How can a small helical protein grip a surface where greasy side chains lie among many acidic ones? The binder has to cover the hydrophobic patches while leaving the nearby charges in contact with water or a suitable partner. The target here is a transposon-transfer assisting protein from Bacillota, possibly just one domain of it.

Target sequence: MTFSQDEINLMCIYDTSDKTELLKELRFSVPYIEDTELKEITETVIDKLERMTNDEFSKLELEPDIDMED

Starting binder, the first parent: NEEEEEELEEAMKNPELRELLKRIITNFLNRVIRILLRKAGGEEDPEEAERRAKRKAIRKLKYLERLFIRLFGPPFIKLFELFKEEVIEELQ

The two are predicted to dock like this:
């Protein structure tokens, strides 16, 4: 199971310390999301996480796609 | 505008939402700091590396702000600014 960069960028604003906490924050967020595309991305991430084991989640390296250089 | 003010006021009354929004800022800062410290490789004075990473992470909040506004809408920009200042002070 793989995540797109947009999905990774979204997950990275939440608590990714464990799958249960991430799912809790994502599910709570959904009714507040205004942008339709980001809401769909969030719902896709939730579905993928629900199909993933905690062990598989712990092996992910979630790094946002931002320029770290100044 | 009156609609945006009402939406913000309702958000301010929801403690779970306020806590989530504040955690989003905290999590982003801590993540960027961790990435920057990993890339520094440990050859720098640890205290200076941490101070530099914190300054850089704070400058990257403009990225988070754009995503935050897109997610939740323009009324939440004032709330983002409020929590940003609080989280930055706690980071110090």
């Amino acid at each position: 199971m793989t995540f797109s960069q947009d999905e990774i960028n979204l997950m990275c604003i939440y608590d990714t310390s464990d799958k249960t906490e991430l799912l809790k924050e994502l599910r709570f967020s959904v009714p507040y999301i205004e942008d339709t595309e980001l809401k769909e991305i969030t719902e896709t991430v939730i579905d993928k996480l629900e199909r993933m084991t905690n062990d598989e989640f712990s092996k992910l390296e979630l790094e946002p796609d931002i320029d770290m250089e100044d | 505008n009156e609609e945006e003010e009402e939406e913000l006021e309702e958000a301010m009354k929801n403690p779970e939402l306020r806590e989530l929004l504040k955690r989003i800022i905290t999590n982003f800062l801590n993540r960027v700091i961790r990435i920057l410290l990993r890339k520094a490789g440990g050859e720098e004075d640890p205290e200076e590396a941490e101070r530099r990473a914190k300054r850089k992470a704070i400058r990257k909040l403009k990225y988070l702000e754009r995503l935050f506004i897109r997610l939740f809408g323009p009324p939440f920009i004032k709330l983002f600014e409020l929590f940003k200042e609080e989280v930055i002070e706690e980071l110090q």

All structures are predicted, and each effect on binding is a computational judgment of the modelled interface, not a measurement.

## Design 1

After L36E, how well does this binder bind?

Result: Probably less well than the parent. Leu36, in the binder's second helix, rests against the target's Met68, whereas glutamate finds no steady partner. A negative charge likely suits neither methionine nor the acidic loop around it.

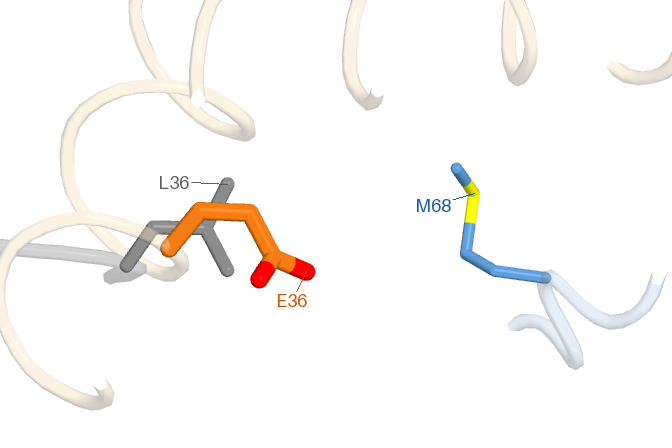
L36E near Met68, with the old side chain gray, the new one orange and target residues blue. The close-ups each come from a single predicted structure, whose polar contacts are dashed; the text goes by what most predictions agree on, which may be fewer bonds.

## Design 2

Suppose R31K were introduced. What would happen to binding?

Result: Little change is predicted, and the parent stays. Arg31, in the second helix, hydrogen-bonds to the target's Thr16 and the backbone of Cys12 and Leu62, and touches Cys12 and Pro64. Lysine keeps only the Thr16 bond and the Cys12 packing, suggesting that arginine's wider network is dispensable.

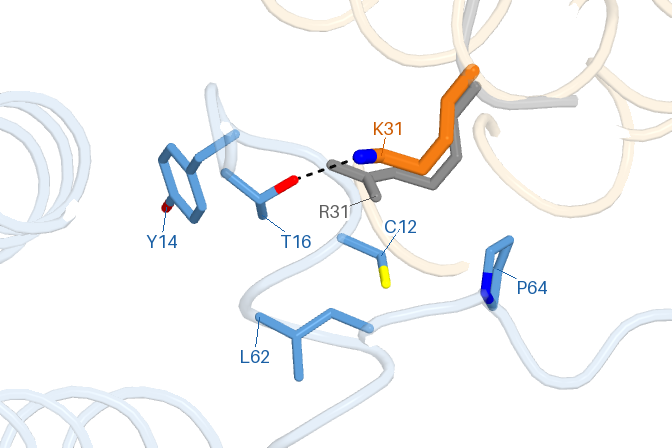
R31K with target Cys12, Thr16, Leu62 and Pro64.

## Design 3

Is binding preserved in the I24V+I35K+K56L+L71D variant?

Result: No, it is predicted to fall sharply, and the binder cannot be placed reliably. In the parent, Leu71 of the third helix nestles among the target's Leu10, Ile33 and Leu38. Burying aspartate there is plausibly costly, although the other edits may share the blame.

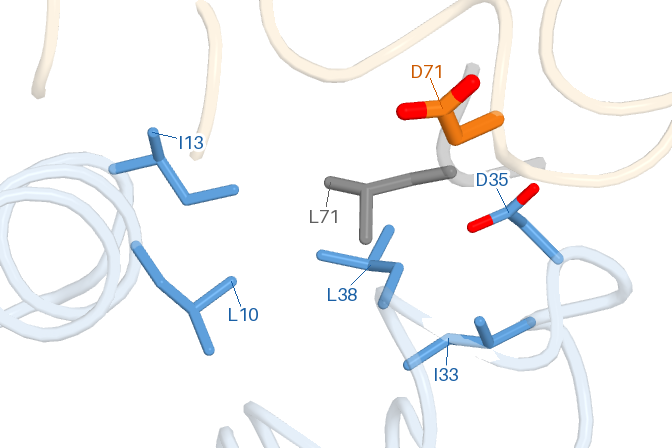
L71D with target Leu10, Ile33 and Leu38.

## Design 4

After N27F+K60R+F72V+G73R, how well does this binder bind?

Result: Probably far less well, with no trustworthy model of the complex. The parent's Lys60 hydrogen-bonds to the target backbone at Asp67 and Glu69, while its Asn27, Phe72 and Gly73 meet target Tyr14, Tyr32 and Glu34, respectively. Which change matters is unresolved.

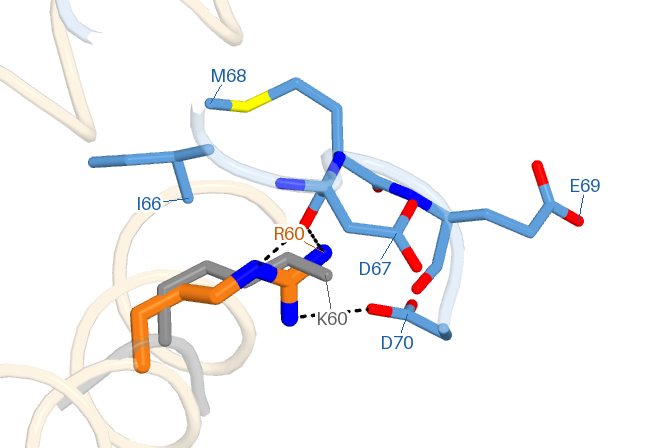
K60R beside the target loop from Ile66 to Asp70.

## Design 5

Suppose F28I were introduced. What would happen to binding?

Result: It would probably weaken greatly. The binder's Phe28, in the second helix, leans on target Ile66. Isoleucine touches Ile13 instead, and binder Ile35 and Lys39 lose target Glu63. A smaller, branched side chain may fill this space poorly.

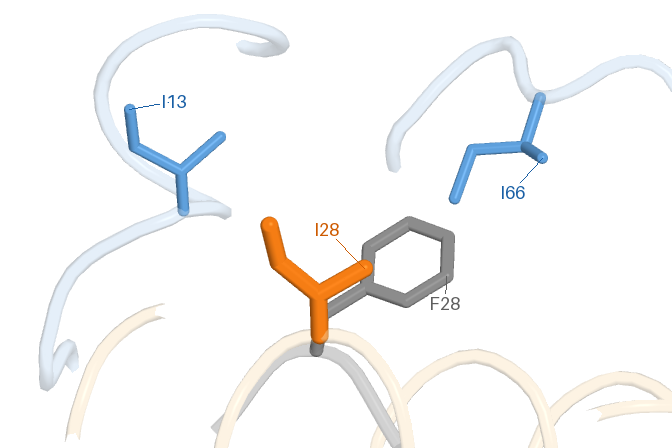
F28I with target Ile13 and Ile66.

## Design 6

Is binding preserved in the L71W variant?

Result: No, a large drop is predicted. Tryptophan keeps leucine's contacts with target Leu10 and Leu38 but trades Ile33 for Ile13 and Tyr14, while binder Leu67 loses Ile13. The ring seems too bulky for this pocket, despite being hydrophobic.

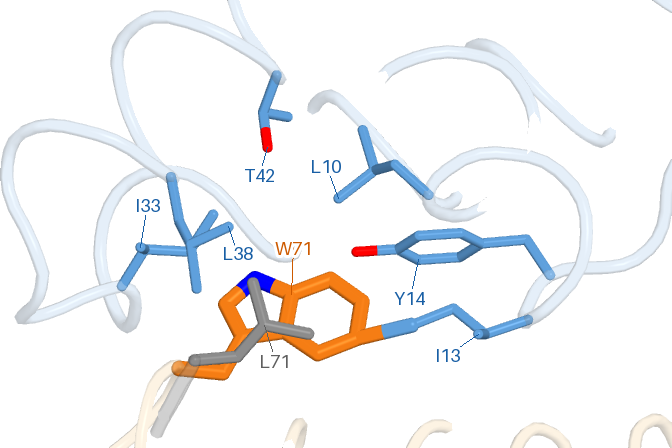
L71W among target Leu10, Ile13, Tyr14, Ile33 and Leu38.

## Design 7

After L17M+L36F+L64F+R70Q, how well does this binder bind?

Result: Probably much less well. The hydrophobic replacements keep their partners, but glutamine forfeits the salt bridges from binder Arg70, in the third helix, to target Asp35 and Glu37. Lost charge pairing is a reasonable suspect, though it is not tested alone.

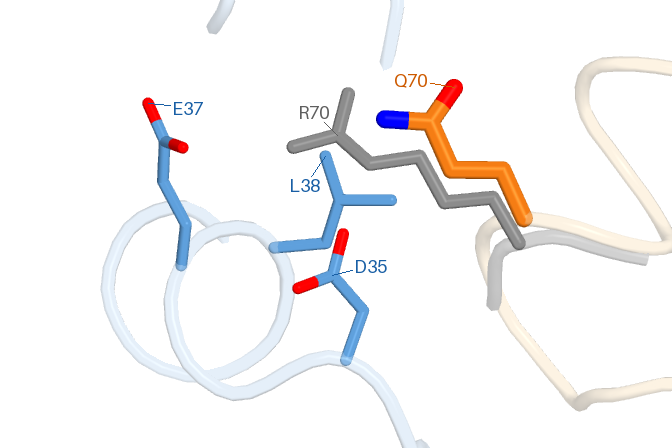
R70Q with target Asp35, Glu37 and Leu38.

## Design 8

Suppose I24V+K39I+Y63R+F72E were introduced. What would happen to binding?

Result: It would likely weaken severely, and no dependable complex emerges. In the parent, Ile24 covers target Ile13 and Tyr14, Lys39 pairs with Glu63, Tyr63 touches Ile66, and Phe72 meets Tyr32. Disturbing so much packing at once may be more than the interface tolerates.

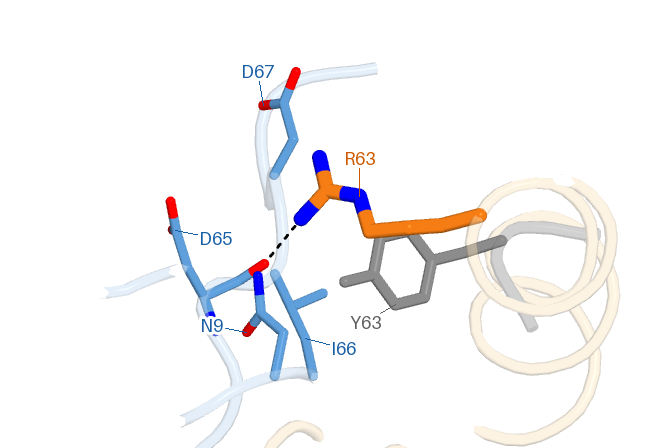
Y63R near target Asp65, Ile66 and Asp67.

## Design 9

Is binding preserved in the N14D+R23G+R31Y+Y63F variant?

Result: No, it is expected to be greatly reduced. Binder position 14 loses its hydrogen bond to target Tyr32, position 23 its salt bridge to Glu25, and position 63 its hold on Ile66. The new Tyr31 lies against target Pro64 and Ile66 without arginine's hydrogen bonds. These losses may add up.

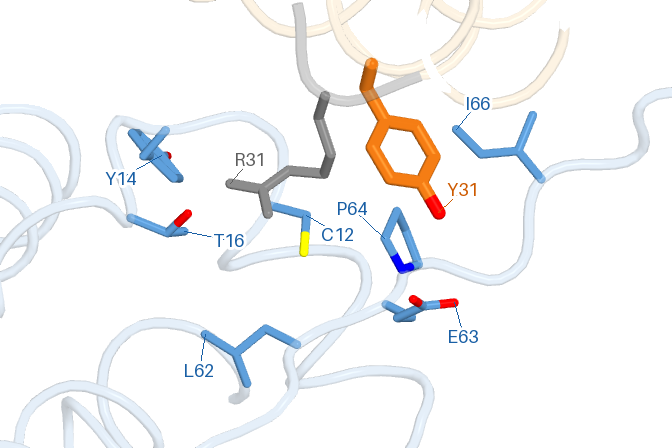
R31Y with target Cys12, Thr16, Pro64 and Ile66.

## Design 10

After I24V+I35V+K60V+L67V, how well does this binder bind?

Result: Probably far less well, and its placement is uncertain. Each valine shortens an interface side chain, including binder Lys60, which reaches the target backbone, and Leu67, which touches target Ile13 and Leu38. Valine also favors helices less, so both reach and folding could suffer.

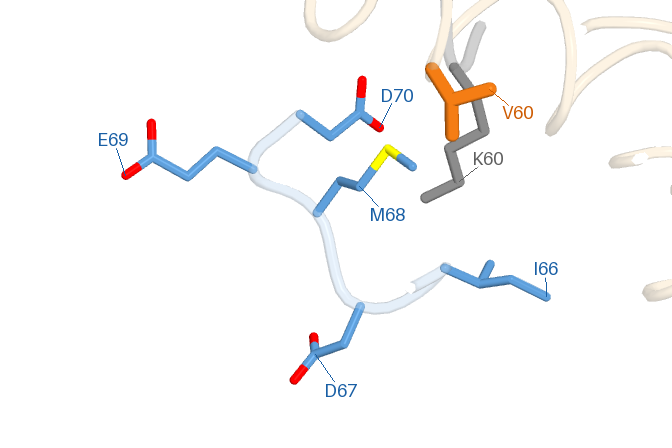
K60V with target Ile66, Asp67, Met68 and Glu69.

## Design 11

Suppose L8R+F28W+R31K+Y63E were introduced. What would happen to binding?

Result: It would likely improve, and this design becomes the parent. The binder's Trp28 lies on target Ile13 rather than Ile66, and Lys31 gains a hydrogen bond to the Tyr14 backbone. Binder Arg8 only grazes target Glu34, and the new Glu63 hardly meets the loop around Ile66.

Isoleucine at position 28 also reaches Ile13 yet fares badly, so a broad ring may matter more than that contact. R31K alone is about neutral, but no single edit can be credited with the gain.

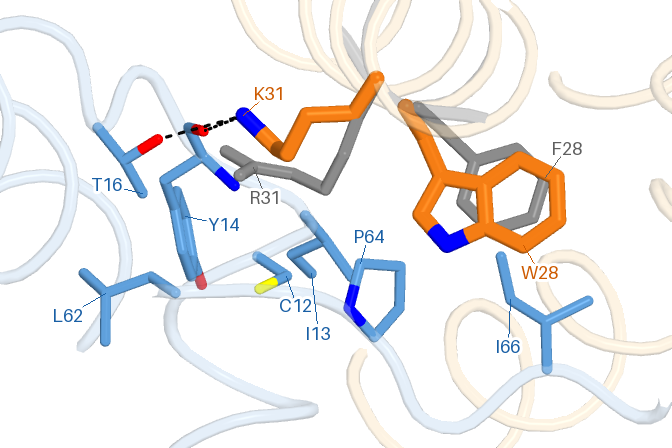
R31K and F28W with target Cys12, Ile13, Tyr14, Thr16 and Ile66.

## Design 12

Is binding preserved in the L36F variant of this parent?

Result: Preserved and improved, by prediction, so the edit is carried forward. Leucine touches only target Met68, while phenylalanine spans Met68 and Ile66, and binder Trp28 and Lys31 now reach Pro64. The ring probably covers the loop's hydrophobic face more fully. Its presence in design 7 shows that a useful edit can be hidden by its companions or by a different parent.

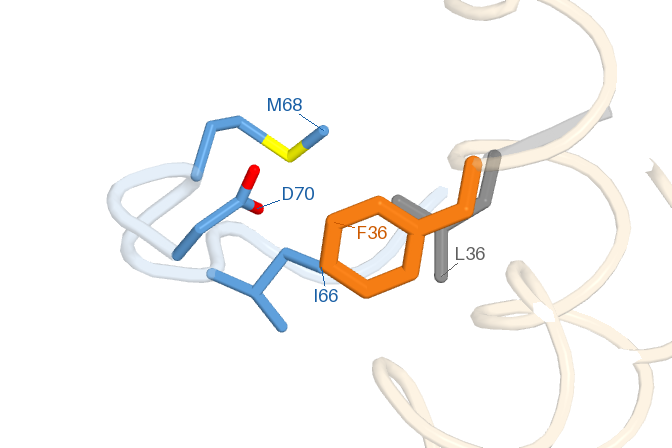
L36F with target Ile66 and Met68.

## Design 13

After A11R+R23M+N27R+R38S, how well does this binder bind?

Result: Probably much less well than the parent. Binder positions 23 and 38 give up salt bridges to target Glu25 and Glu63. The new Arg27 pairs with Glu25 but leaves Tyr14, and Arg11 bonds to the target's Pro31 backbone. These gains apparently fail to offset the losses.

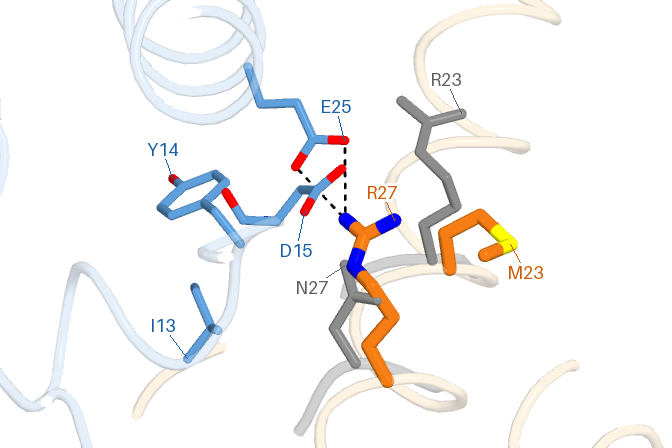
N27R and R23M with target Tyr14, Asp15 and Glu25.

## Design 14

Suppose F72L were introduced. What would happen to binding?

Result: It would probably weaken. At the end of the binder's third helix, leucine still touches target Tyr32, but neighboring Leu71 loses target Leu10. Phenylalanine may offer the tyrosine a better face and help seat the helix.

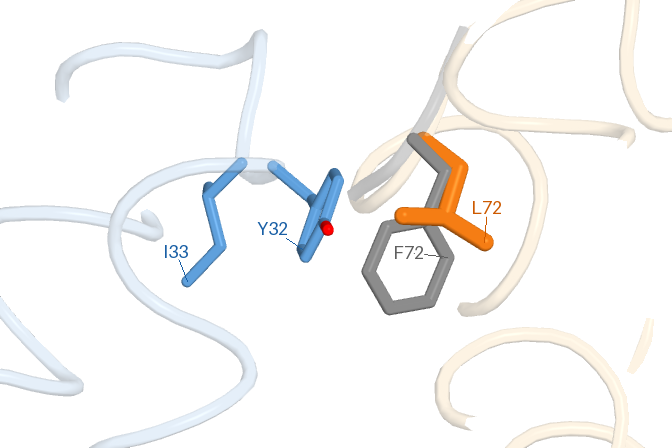
F72L with target Tyr32 and Ile33.

## Design 15

Is binding preserved in the F36V variant?

Result: No, it is predicted to be reduced. Valine retains target Met68 but misses Ile66, and binder Trp28 loses Pro64. Together with the leucine and glutamate results, this suggests that position 36 rewards a large nonpolar surface.

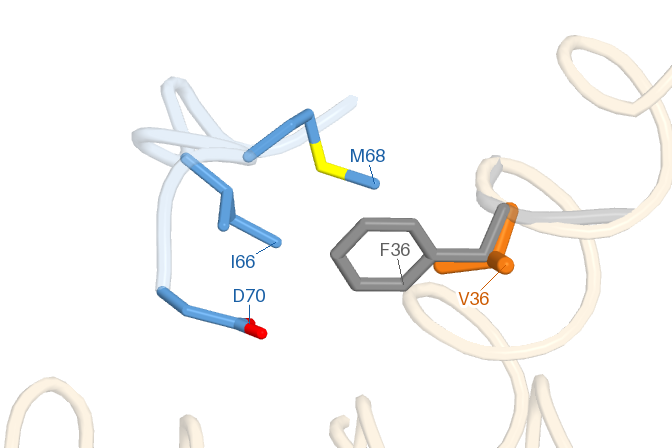
F36V with target Ile66 and Met68.

## Design 16

After E16K+K31R+K39I+R70P, how well does this binder bind?

Result: Probably far less well. Binder Lys16 still touches target Phe28, Arg31 regains the Leu62 backbone, and Ile39 only brushes Met68. Proline at position 70 removes the salt bridges to target Asp35 and Glu37 and may distort the helix, making it a likely but unproven cause.

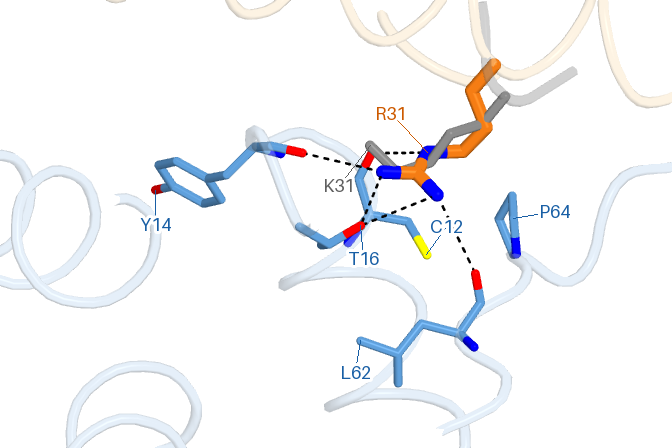
K31R with target Cys12, Tyr14, Thr16, Leu62 and Pro64.

## What this target wants

The best design by prediction is design 12, which carries L8R+F28W+R31K+L36F+Y63E and has a confidently modelled interface.

Final sequence: NEEEEEEREEAMKNPELRELLKRIITNWLNKVIRIFLRKAGGEEDPEEAERRAKRKAIRKLKELERLFIRLFGPPFIKLFELFKEEVIEELQ

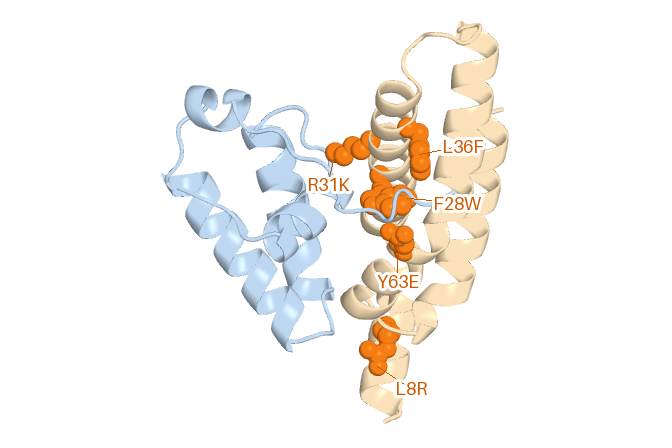
The final complex, with the target pale blue, the binder pale orange and side chains that differ from the start as orange spheres.

The predictions favor hydrophobic side chains sized to each patch. Aromatic rings suit binder positions 28 and 36, which cover target Ile13, Pro64, Ile66 and Met68, and position 72, against Tyr32. Position 71 prefers leucine to tryptophan among target Leu10, Ile33 and Leu38. Binder Leu17, Leu20, Ile24, Ile35 and Leu67 supply further packing, though none is tested alone.

Around this core, the models favor positive charge. Either lysine or arginine serves at binder position 31, near target Cys12 and Thr16. Binder Arg8, Arg23 and Arg38 pair with target Glu34, Glu25 and Glu63, Arg70 with Asp35 and Glu37, and Lys60 reaches the acidic loop's backbone, although their individual worth is unknown.

The predictions argue against acid at position 36, smaller side chains at 28, 36 or 72, and extra bulk at 71. More tentatively, they discourage charges in hydrophobic pockets, proline at 70, and removing several established contacts at once.